# Reading the interface between a minibinder and a TnsA domain protein

The surface this binder covers runs from a patch of aromatic and aliphatic side chains on the target's strands, across several loops, to helices bearing acidic residues. The target is a TnsA endonuclease N-terminal domain-containing protein from Chryseobacterium, and the binder is a helical miniprotein of 86 residues. All structures and binding effects described here are predicted rather than measured.

Target sequence: MVQIIQNKVRKIGLKHSSLSGSFFSAKTNKEVQFESSLERDFIFLLEMDWVIESYHEQPVTIYYSDSEGKQRSYTPDFLFYWHYRFASKGAKPLLIEIKYKEDLEKNSAIYQPKFKAAEEFCEKNGYEFKVLTEYDIRTEYLENCKFLYRYKKNKFDHSHPDIQLILKNMCDLQCTTPRELIQVCARDKYKQMELIYYMWYMVSVNIIRCIWEHPLTMDSAIWLDEVYENSYTK

Starting binder: MFPFGYLAFVKYSVNADKLKETYTEPIKDNPELKEMLDEVIAVFENPEASDEEKARVLMKFFRKLSLNLDLYRKVKAKQREIRFRR

The two are predicted to dock like this:
């Protein structure tokens, strides 16, 4: 669930200084705060990617000297931890700063001391530091994350007859498209619409796999996750 | 930037030998995909190639492959065959 909270309202009543809010994270079982639409967008990526085990906003304050010698503090935007499968292979948690590309280019000299401090902090603590921009975050993958998030949040019982019907036909087909799958599952138009909803839910929870990096349509290639390939072996 | 799952996949789950084993036979009669696979393999065999570089060429290949459902079905069948061979 995503919640938007107005961060500031000017006294003359017609301007908002920034967009902020909170996002309920199933992964961390807590409200995660964001201060911009770009941060909110990144939370969708953190929430939807199974390789990310957990994440925290504003995880640590780092102290550094700026380019003029003044002491400053800096709190990066996020820290995330990898799923154990990858952490056990040496994948280091990532400390993430989010900036618009233009801001980075205009203010690079101001940011260099803080980013250097973040890199040193990460090296000392066994993390990696990355700066991400809207070009890294606002991709086709993000649009699919937002599309699929609405299904994932429903948390359906997988014994549901429609989910089982879809699973049975996916086991027979193994690799297909949503259009073909739904046509095989039912001929009734209203039943087909209902099944499409459950199919996207199954995609959102990785029972049905697809290529999330490209627009998802009724003609996208879909296949079963290998855990489910033999669910209906006959 | 590429999804973190994709970067984790290219770093920890696949290599040039696995790519050759999985994709060579299913796409053998498609010259464009064969050429793209050769490029992917070359990048994976380059010790200086970054994970992002590997992810980029692999995603380009998978996008093209996914437009041909019949070939994609052959790939999935090959993957299952490889798993059962153990």
């Amino acid at each position: 669930m995503v919640q938007i909270i107005q961060n500031k309202v000017r006294k003359i009543g017609l301007k908002h200084s920034s967009l902020s809010g909170s996002f309920f994270s199933a992964k961390t079982n807590k409200e995660v705060q964001f201060e911009s639409s770009l941060e909110r967008d990144f939370i969708f990526l953190l929430e939807m990617d199974w390789v990310i085990e957990s994440y925290h906003e504003q995880p640590v304050t780092i102290y550094y000297s700026d380019s003029e010698g003044k002491q400053r503090s800096y709190t990066p935007d996020f820290l995330f931890y990898w799923h154990y499968r990858f952490a056990s292979k040496g994948a280091k948690p990532l400390l993430i700063e989010i900036k618009y590309k233009e801001d980075l280019e205009k203010n690079s000299a101001i940011y260099q001391p803080k980013f250097k401090a973040a890199e040193e902090f990460c090296e000392k603590n066994g993390y990696e530091f990355k700066v991400l921009t809207e070009y890294d975050i606002r991709t086709e993958y993000l649009e699919n994350c937002k599309f699929l998030y609405r299904y994932k949040k429903n948390k359906f019982d997988h014994s549901h007859p429609d989910i089982q019907l879809i699973l049975k036909n996916m086991c027979d087909l193994q690799c297909t498209t949503p259009r073909e799958l739904i046509q095989v599952c039912a001929r009734d138009k209203y039943k087909q619409m209902e099944l499409i909803y459950y199919m996207w839910y199954m995609v959102s929870v990785n029972i049905i796999r697809c290529i999330w990096e490209h627009p998802l349509t009724m003609d996208s290639a879909i296949w079963l996750d290998e855990v489910y390939e033999n669910s209906y072996t006959k | 930037m590429f999804p973190f799952g994709y970067l984790a996949f290219v770093k920890y789950s696949v290599n040039a030998d696995k790519l050759k084993e999985t994709y060579t036979e299913p796409i053998k009669d498609n010259p464009e995909l064969k050429e793209m696979l050769d490029e992917v393999i070359a990048v994976f065999e380059n010790p200086e190639a970054s994970d992002e570089e590997k992810a980029r060429v692999l995603m380009k290949f998978f996008r093209k492959l996914s437009l041909n459902l019949d070939l994609y079905r052959k790939v999935k069948a090959k993957q299952r065959e490889i798993r059962f061979r153990r």

Each mutant is made from, and compared with, the reference, meaning the best design so far.

## P3K

Would you expect P3K to loosen this binder's hold on the target?

Result: No, the predicted hold is about the same, and the starting design remains the reference. In the binder's opening loop, Pro3 rests against target Tyr141 and Glu213. Lysine instead forms a salt bridge with target Asp136, while binder Met1 moves from target Leu132 and Asp136 to Val51 and Glu213. These exchanges may cancel out.

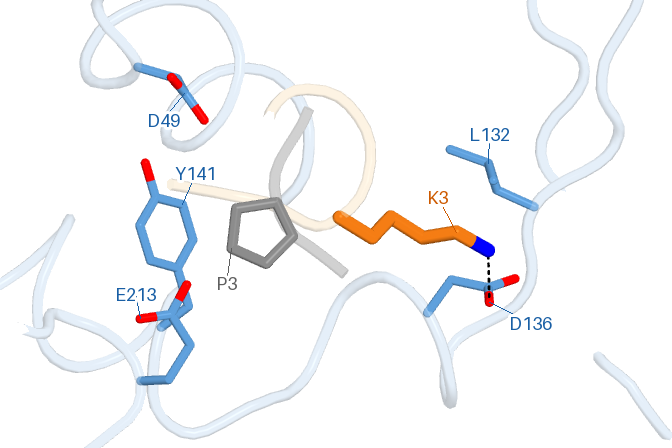
P3K is shown with target Asp49, Leu132, Asp136, Tyr141 and Glu213, the old side chain in gray, the new in orange and target residues in blue. Only one of the repeated predictions is pictured each time, with dashes for its possible hydrogen bonds; the text goes by what most predictions agree on, which may be fewer bonds.

## F4D

Does F4D weaken the interaction between binder and target?

Result: No, the modelled interaction tightens, and this mutant becomes the reference. Phe4, in the binder's first helix, lies against target Phe42, Ile52, Phe80, Trp82 and Leu94. Aspartate trades that hydrophobic cluster for a salt bridge with target Lys130. The binder's opening loop also rearranges, bringing Met1 to target Val51 and Glu213, and Phe2 to target Leu45. The gain could come from the polar side chain, the rearrangement or both.

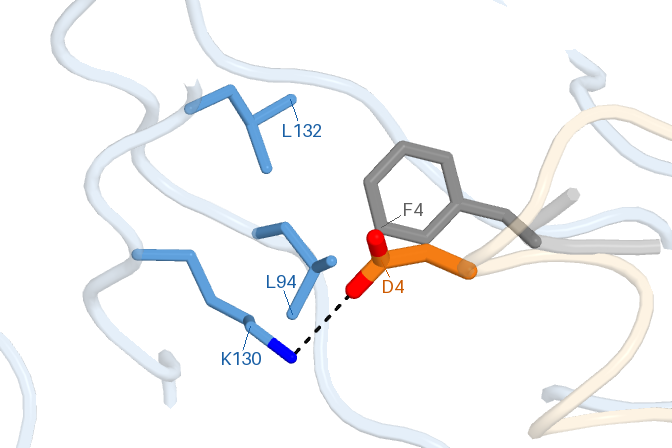
F4D is shown with target Leu94, Lys130 and Leu132, the old binder superimposed on the new pose.

## Y72M

Does Y72M leave binding intact?

Result: Yes, and predicted binding improves, so the mutation is kept. In the binder's fifth helix, both side chains contact target Ala221 and Trp223. Elsewhere, binder Arg63 gains contact with target Glu213, and binder Leu69 with target Thr177. Flexible methionine may fit against the tryptophan more easily than a rigid ring does.

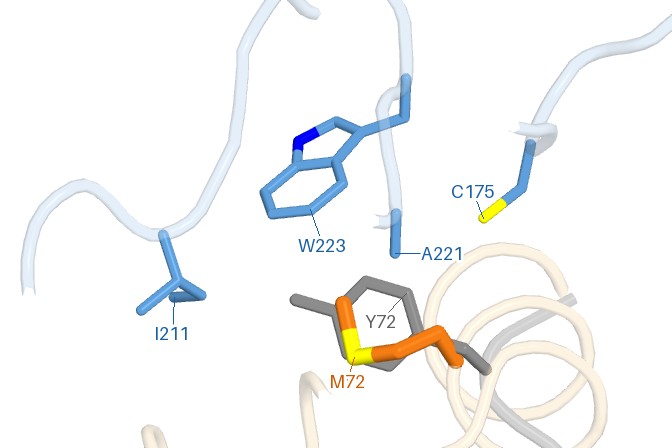
Y72M appears beside target Cys175, Ile211, Ala221 and Trp223.

## F9Y

Is the F9Y mutant expected to be a stronger binder than the reference, or a weaker one?

Result: Neither; it is predicted to bind equivalently and is not kept. Either ring in the binder's first helix only grazes target Arg85 and Phe86, so the added hydroxyl probably has little to engage.

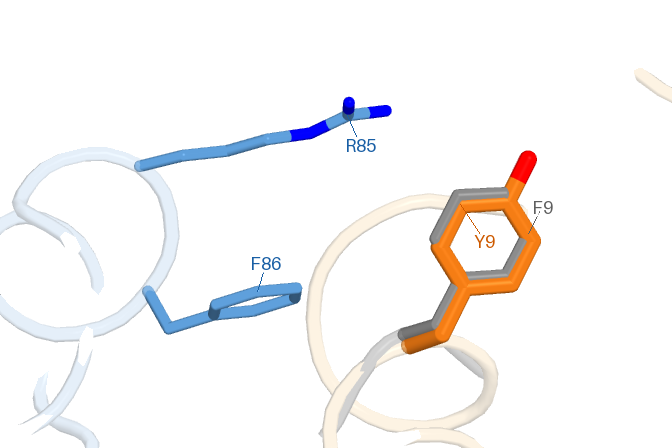
F9Y appears with target Arg85 and Phe86.

## Y12N

What's the verdict on Y12N?

Result: Strongly unfavourable, with far weaker predicted binding, so Tyr12 stays. This residue of the binder's first helix nestles against target Phe86, Lys89, Gly90 and Ala91, with a backbone hydrogen bond to Lys89. The mutant cannot be placed reliably on the target, leaving its contacts unknown. A small polar amide probably cannot replace the broad face of the ring.

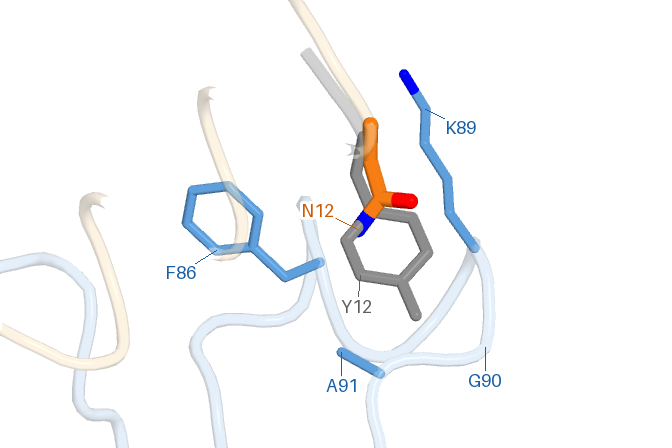
Y12N is overlaid on the earlier design's pose, with target Phe86, Lys89, Gly90 and Ala91.

## Y6K and S66L

Would you expect Y6K together with S66L to loosen the binder's hold?

Result: Yes, the predicted hold loosens greatly, and both mutations are dropped. In the reference, Tyr6 of the first helix contacts target Glu213, and Ser66 of the fourth contacts target Ile211. The mutant has no dependable bound structure. Leucine might crowd a space suited to serine, but neither mutation is tested alone.

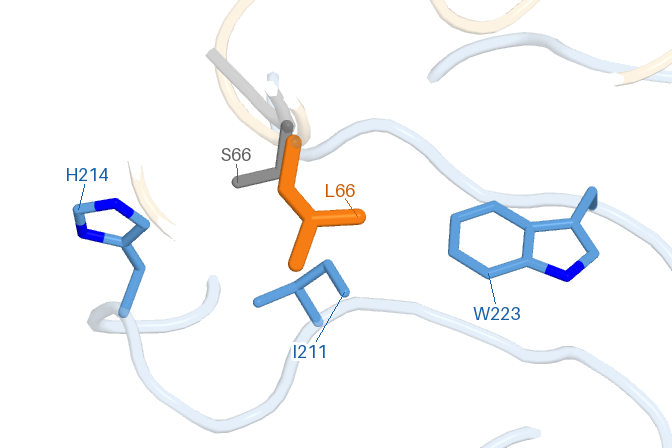
S66L is shown with target Ile211, His214 and Trp223, the mutant overlaid on the earlier design's pose.

## Y6R

Does Y6R weaken the interaction?

Result: No, the computed interaction is essentially unaffected, and the reference stands. Arginine replaces the tyrosine's packing against target Glu213 with a salt bridge to it. Tolerance of a positive charge here casts suspicion on S66L in the previous mutant, although arginine is an imperfect stand-in for lysine.

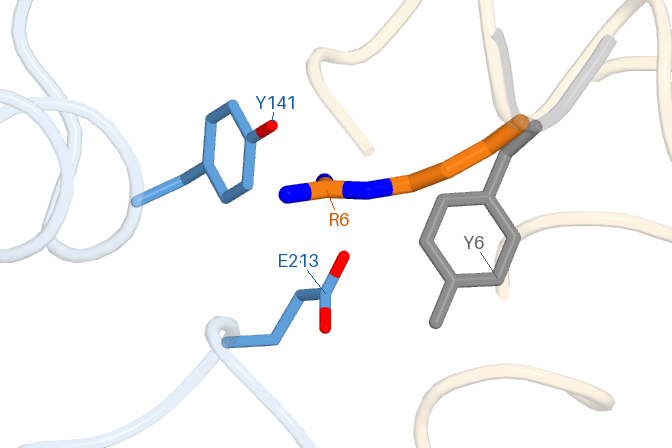
Y6R appears with target Tyr141 and Glu213.

## D4Q

Does D4Q leave binding intact?

Result: Yes, predicted binding is essentially untouched, and the reference keeps Asp4. Glutamine gives up the salt bridge with target Lys130 and leans on target Leu132, while binder Pro3 and Tyr6 add contacts with target Asp136 and Glu213, respectively. The salt bridge therefore seems dispensable, and polarity may matter more here than charge.

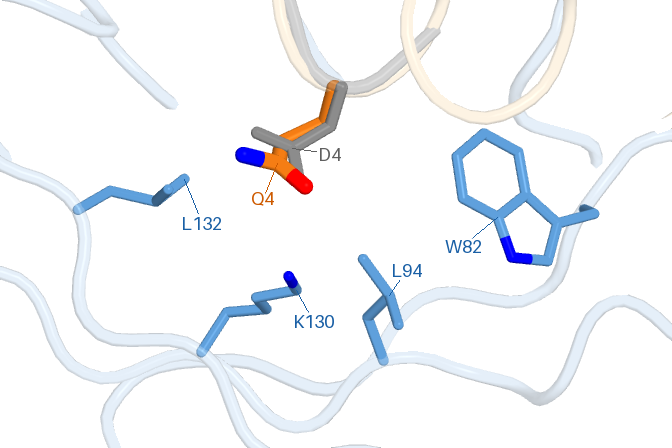
D4Q is shown among target Trp82, Leu94, Lys130 and Leu132.

## F2Q

Which better describes the F2Q mutant in the predictions: a stronger binder or a weaker one?

Result: Neither; modelled binding is equivalent, and Phe2 stays. From the binder's opening loop, Phe2 contacts target Leu45, Asp49, Val51, Ile52, Phe80 and Tyr141. Glutamine retains only the Tyr141 contact and a backbone hydrogen bond to Asp49, suggesting that much of the ring's hydrophobic packing is optional.

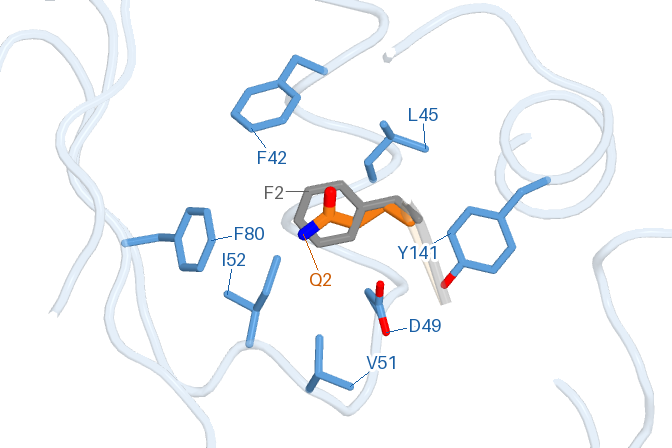
F2Q is shown with target Phe42, Leu45, Asp49, Val51, Ile52, Phe80 and Tyr141.

## M59R

What's the verdict on M59R?

Result: Neutral. Predicted binding is about the same, so the mutation is not kept. In the binder's fourth helix, both long side chains lie against target Glu213. Arginine forms no salt bridge with it, which may explain why the complementary charge adds nothing.

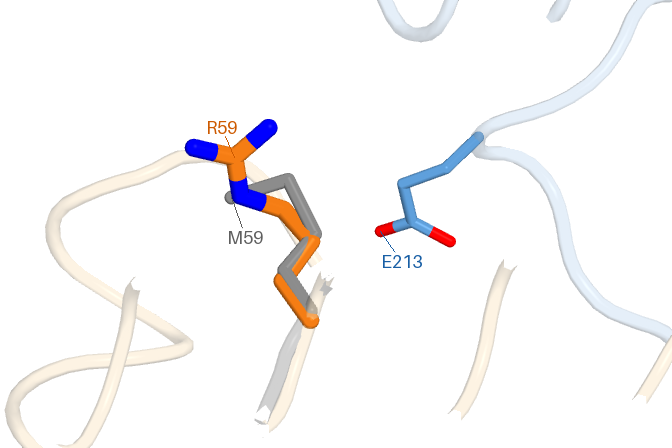
M59R appears beside target Glu213.

## F2V

Would you expect F2V to loosen the binder's hold?

Result: Yes, the modelled hold loosens, and the reference stands. Valine makes no lasting target contact, losing both the ring's packing and the backbone hydrogen bond to target Asp49. Binder Met1 also lets go of target Trp50, Val51 and Glu213. Since glutamine is tolerated, the likely problem is that short, branched valine cannot keep the loop seated.

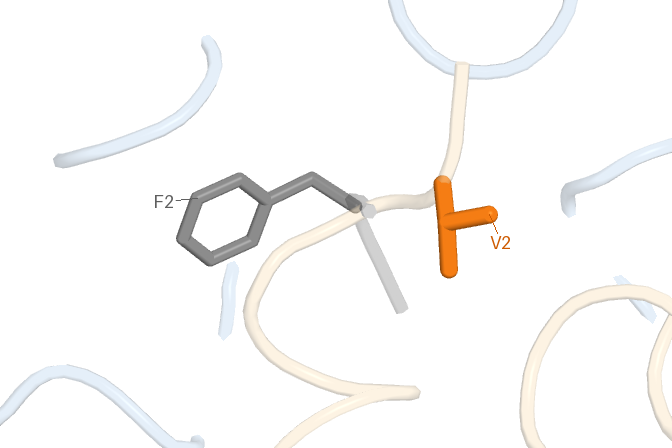
F2V is shown with the old binder superimposed on the new pose and no target residue near enough to draw.

## Y12F

Does Y12F weaken the interaction?

Result: No, the predicted interaction is essentially unaffected, and the reference keeps Tyr12. Phenylalanine preserves the contacts with target Phe86, Lys89, Gly90 and Ala91, including the backbone hydrogen bond. Set beside Y12N, this suggests that the ring matters and its hydroxyl does not.

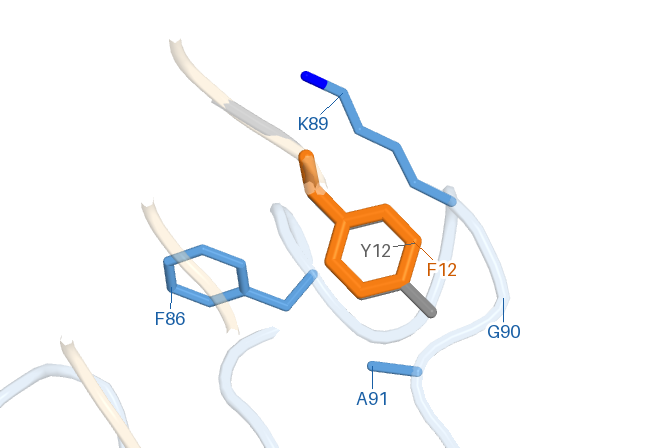
Y12F appears with target Phe86, Lys89, Gly90 and Ala91.

## P3H and R63Y

Do P3H and R63Y together leave binding intact?

Result: Yes, and they improve predicted binding, making this mutant the reference. Binder Pro3 only brushes target Asp136, whereas histidine reaches target Tyr141 and hydrogen-bonds to Glu213. In the binder's fourth helix, Tyr63 keeps Arg63's packing against target His214 but loses its hydrogen bonds and its contact with Glu213. Binder Met1 shifts to target Tyr135 and Asp136. His3 may anchor the opening loop better, but neither mutation can be credited separately.

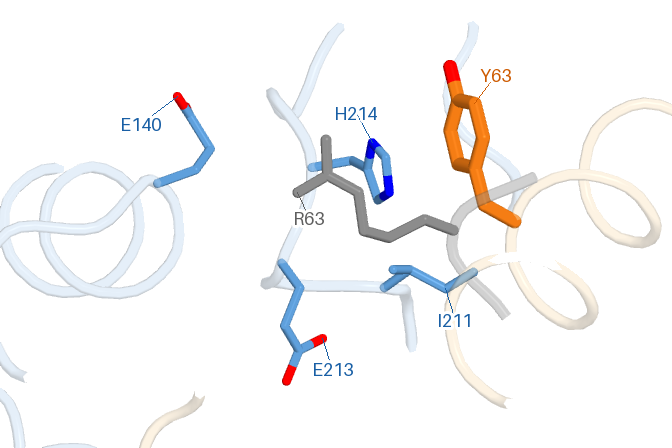
R63Y is shown with target Glu140, Ile211, Glu213 and His214.

## D4E

Should the D4E mutant be a stronger binder than the reference, or a weaker one?

Result: Neither; computed binding is equivalent, and the binder keeps Asp4. Both acids touch target Phe80 and Leu94 and form a salt bridge with Lys130. The site apparently has room for the extra methylene without benefiting from it.

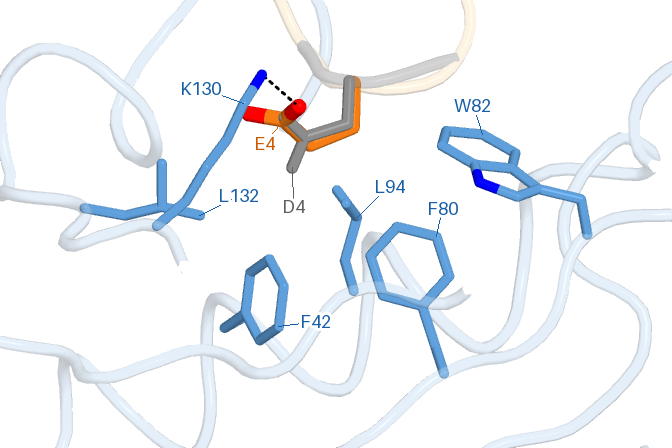
D4E is shown among target Phe42, Phe80, Trp82, Leu94, Lys130 and Leu132.

## Y6F

What's the verdict on Y6F?

Result: Neutral, with predicted binding about the same and no change of reference. In this background either ring merely skims target Glu213, so removing the hydroxyl probably costs little.

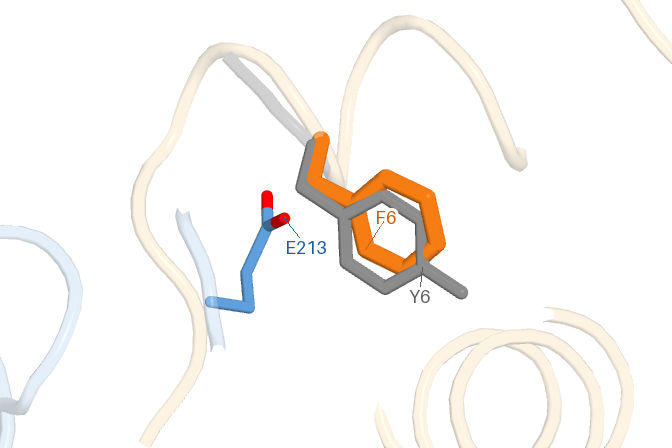
Y6F appears beside target Glu213.

## F62Y

Would you expect F62Y to loosen the binder's hold?

Result: No, the predicted hold is much the same, and Phe62 stays. This position in the binder's fourth helix makes only marginal contact with target Ile211, and the new hydroxyl finds no partner on the target.

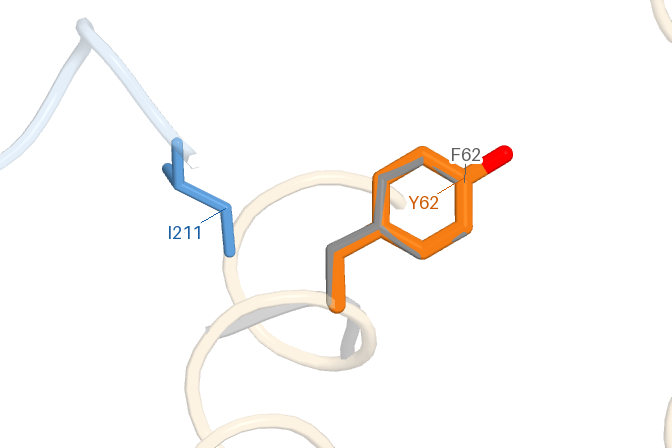
F62Y appears beside target Ile211.

## What this target wants from a binder

The best design carries P3H, F4D, R63Y and Y72M. It is predicted to bind far better than the start, with a confidently modelled interface.

Its sequence: MFHDGYLAFVKYSVNADKLKETYTEPIKDNPELKEMLDEVIAVFENPEASDEEKARVLMKFFYKLSLNLDLMRKVKAKQREIRFRR

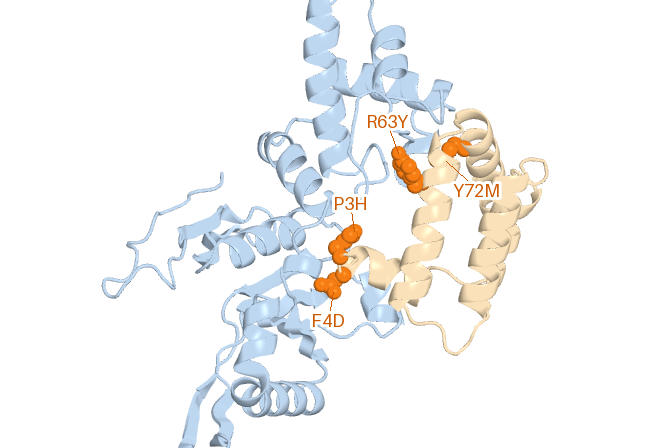
The whole final complex shows the target in pale blue, the binder in pale orange and side chains that differ from the start as orange spheres.

In the binder's first helix, the predictions favor an aromatic ring at position 12, against target Phe86 and the adjoining loop. They also favor a polar residue at position 4, near target Lys130, where aspartate, glutamate and glutamine serve comparably. Binder His3 and Tyr63 are favored as a pair around target Glu213 and His214.

In the fifth helix, methionine is preferred to tyrosine at position 72, beside target Trp223. Binder Arg73 forms a salt bridge with target Glu180, and binder Arg83 with target Glu226 and Glu229, although no mutant tests their importance.

The single mutations at binder positions 6, 9, 59 and 62 make little predicted difference. The predictions argue against asparagine at position 12, valine at 2, phenylalanine at 4, and the combination of Y6K with S66L.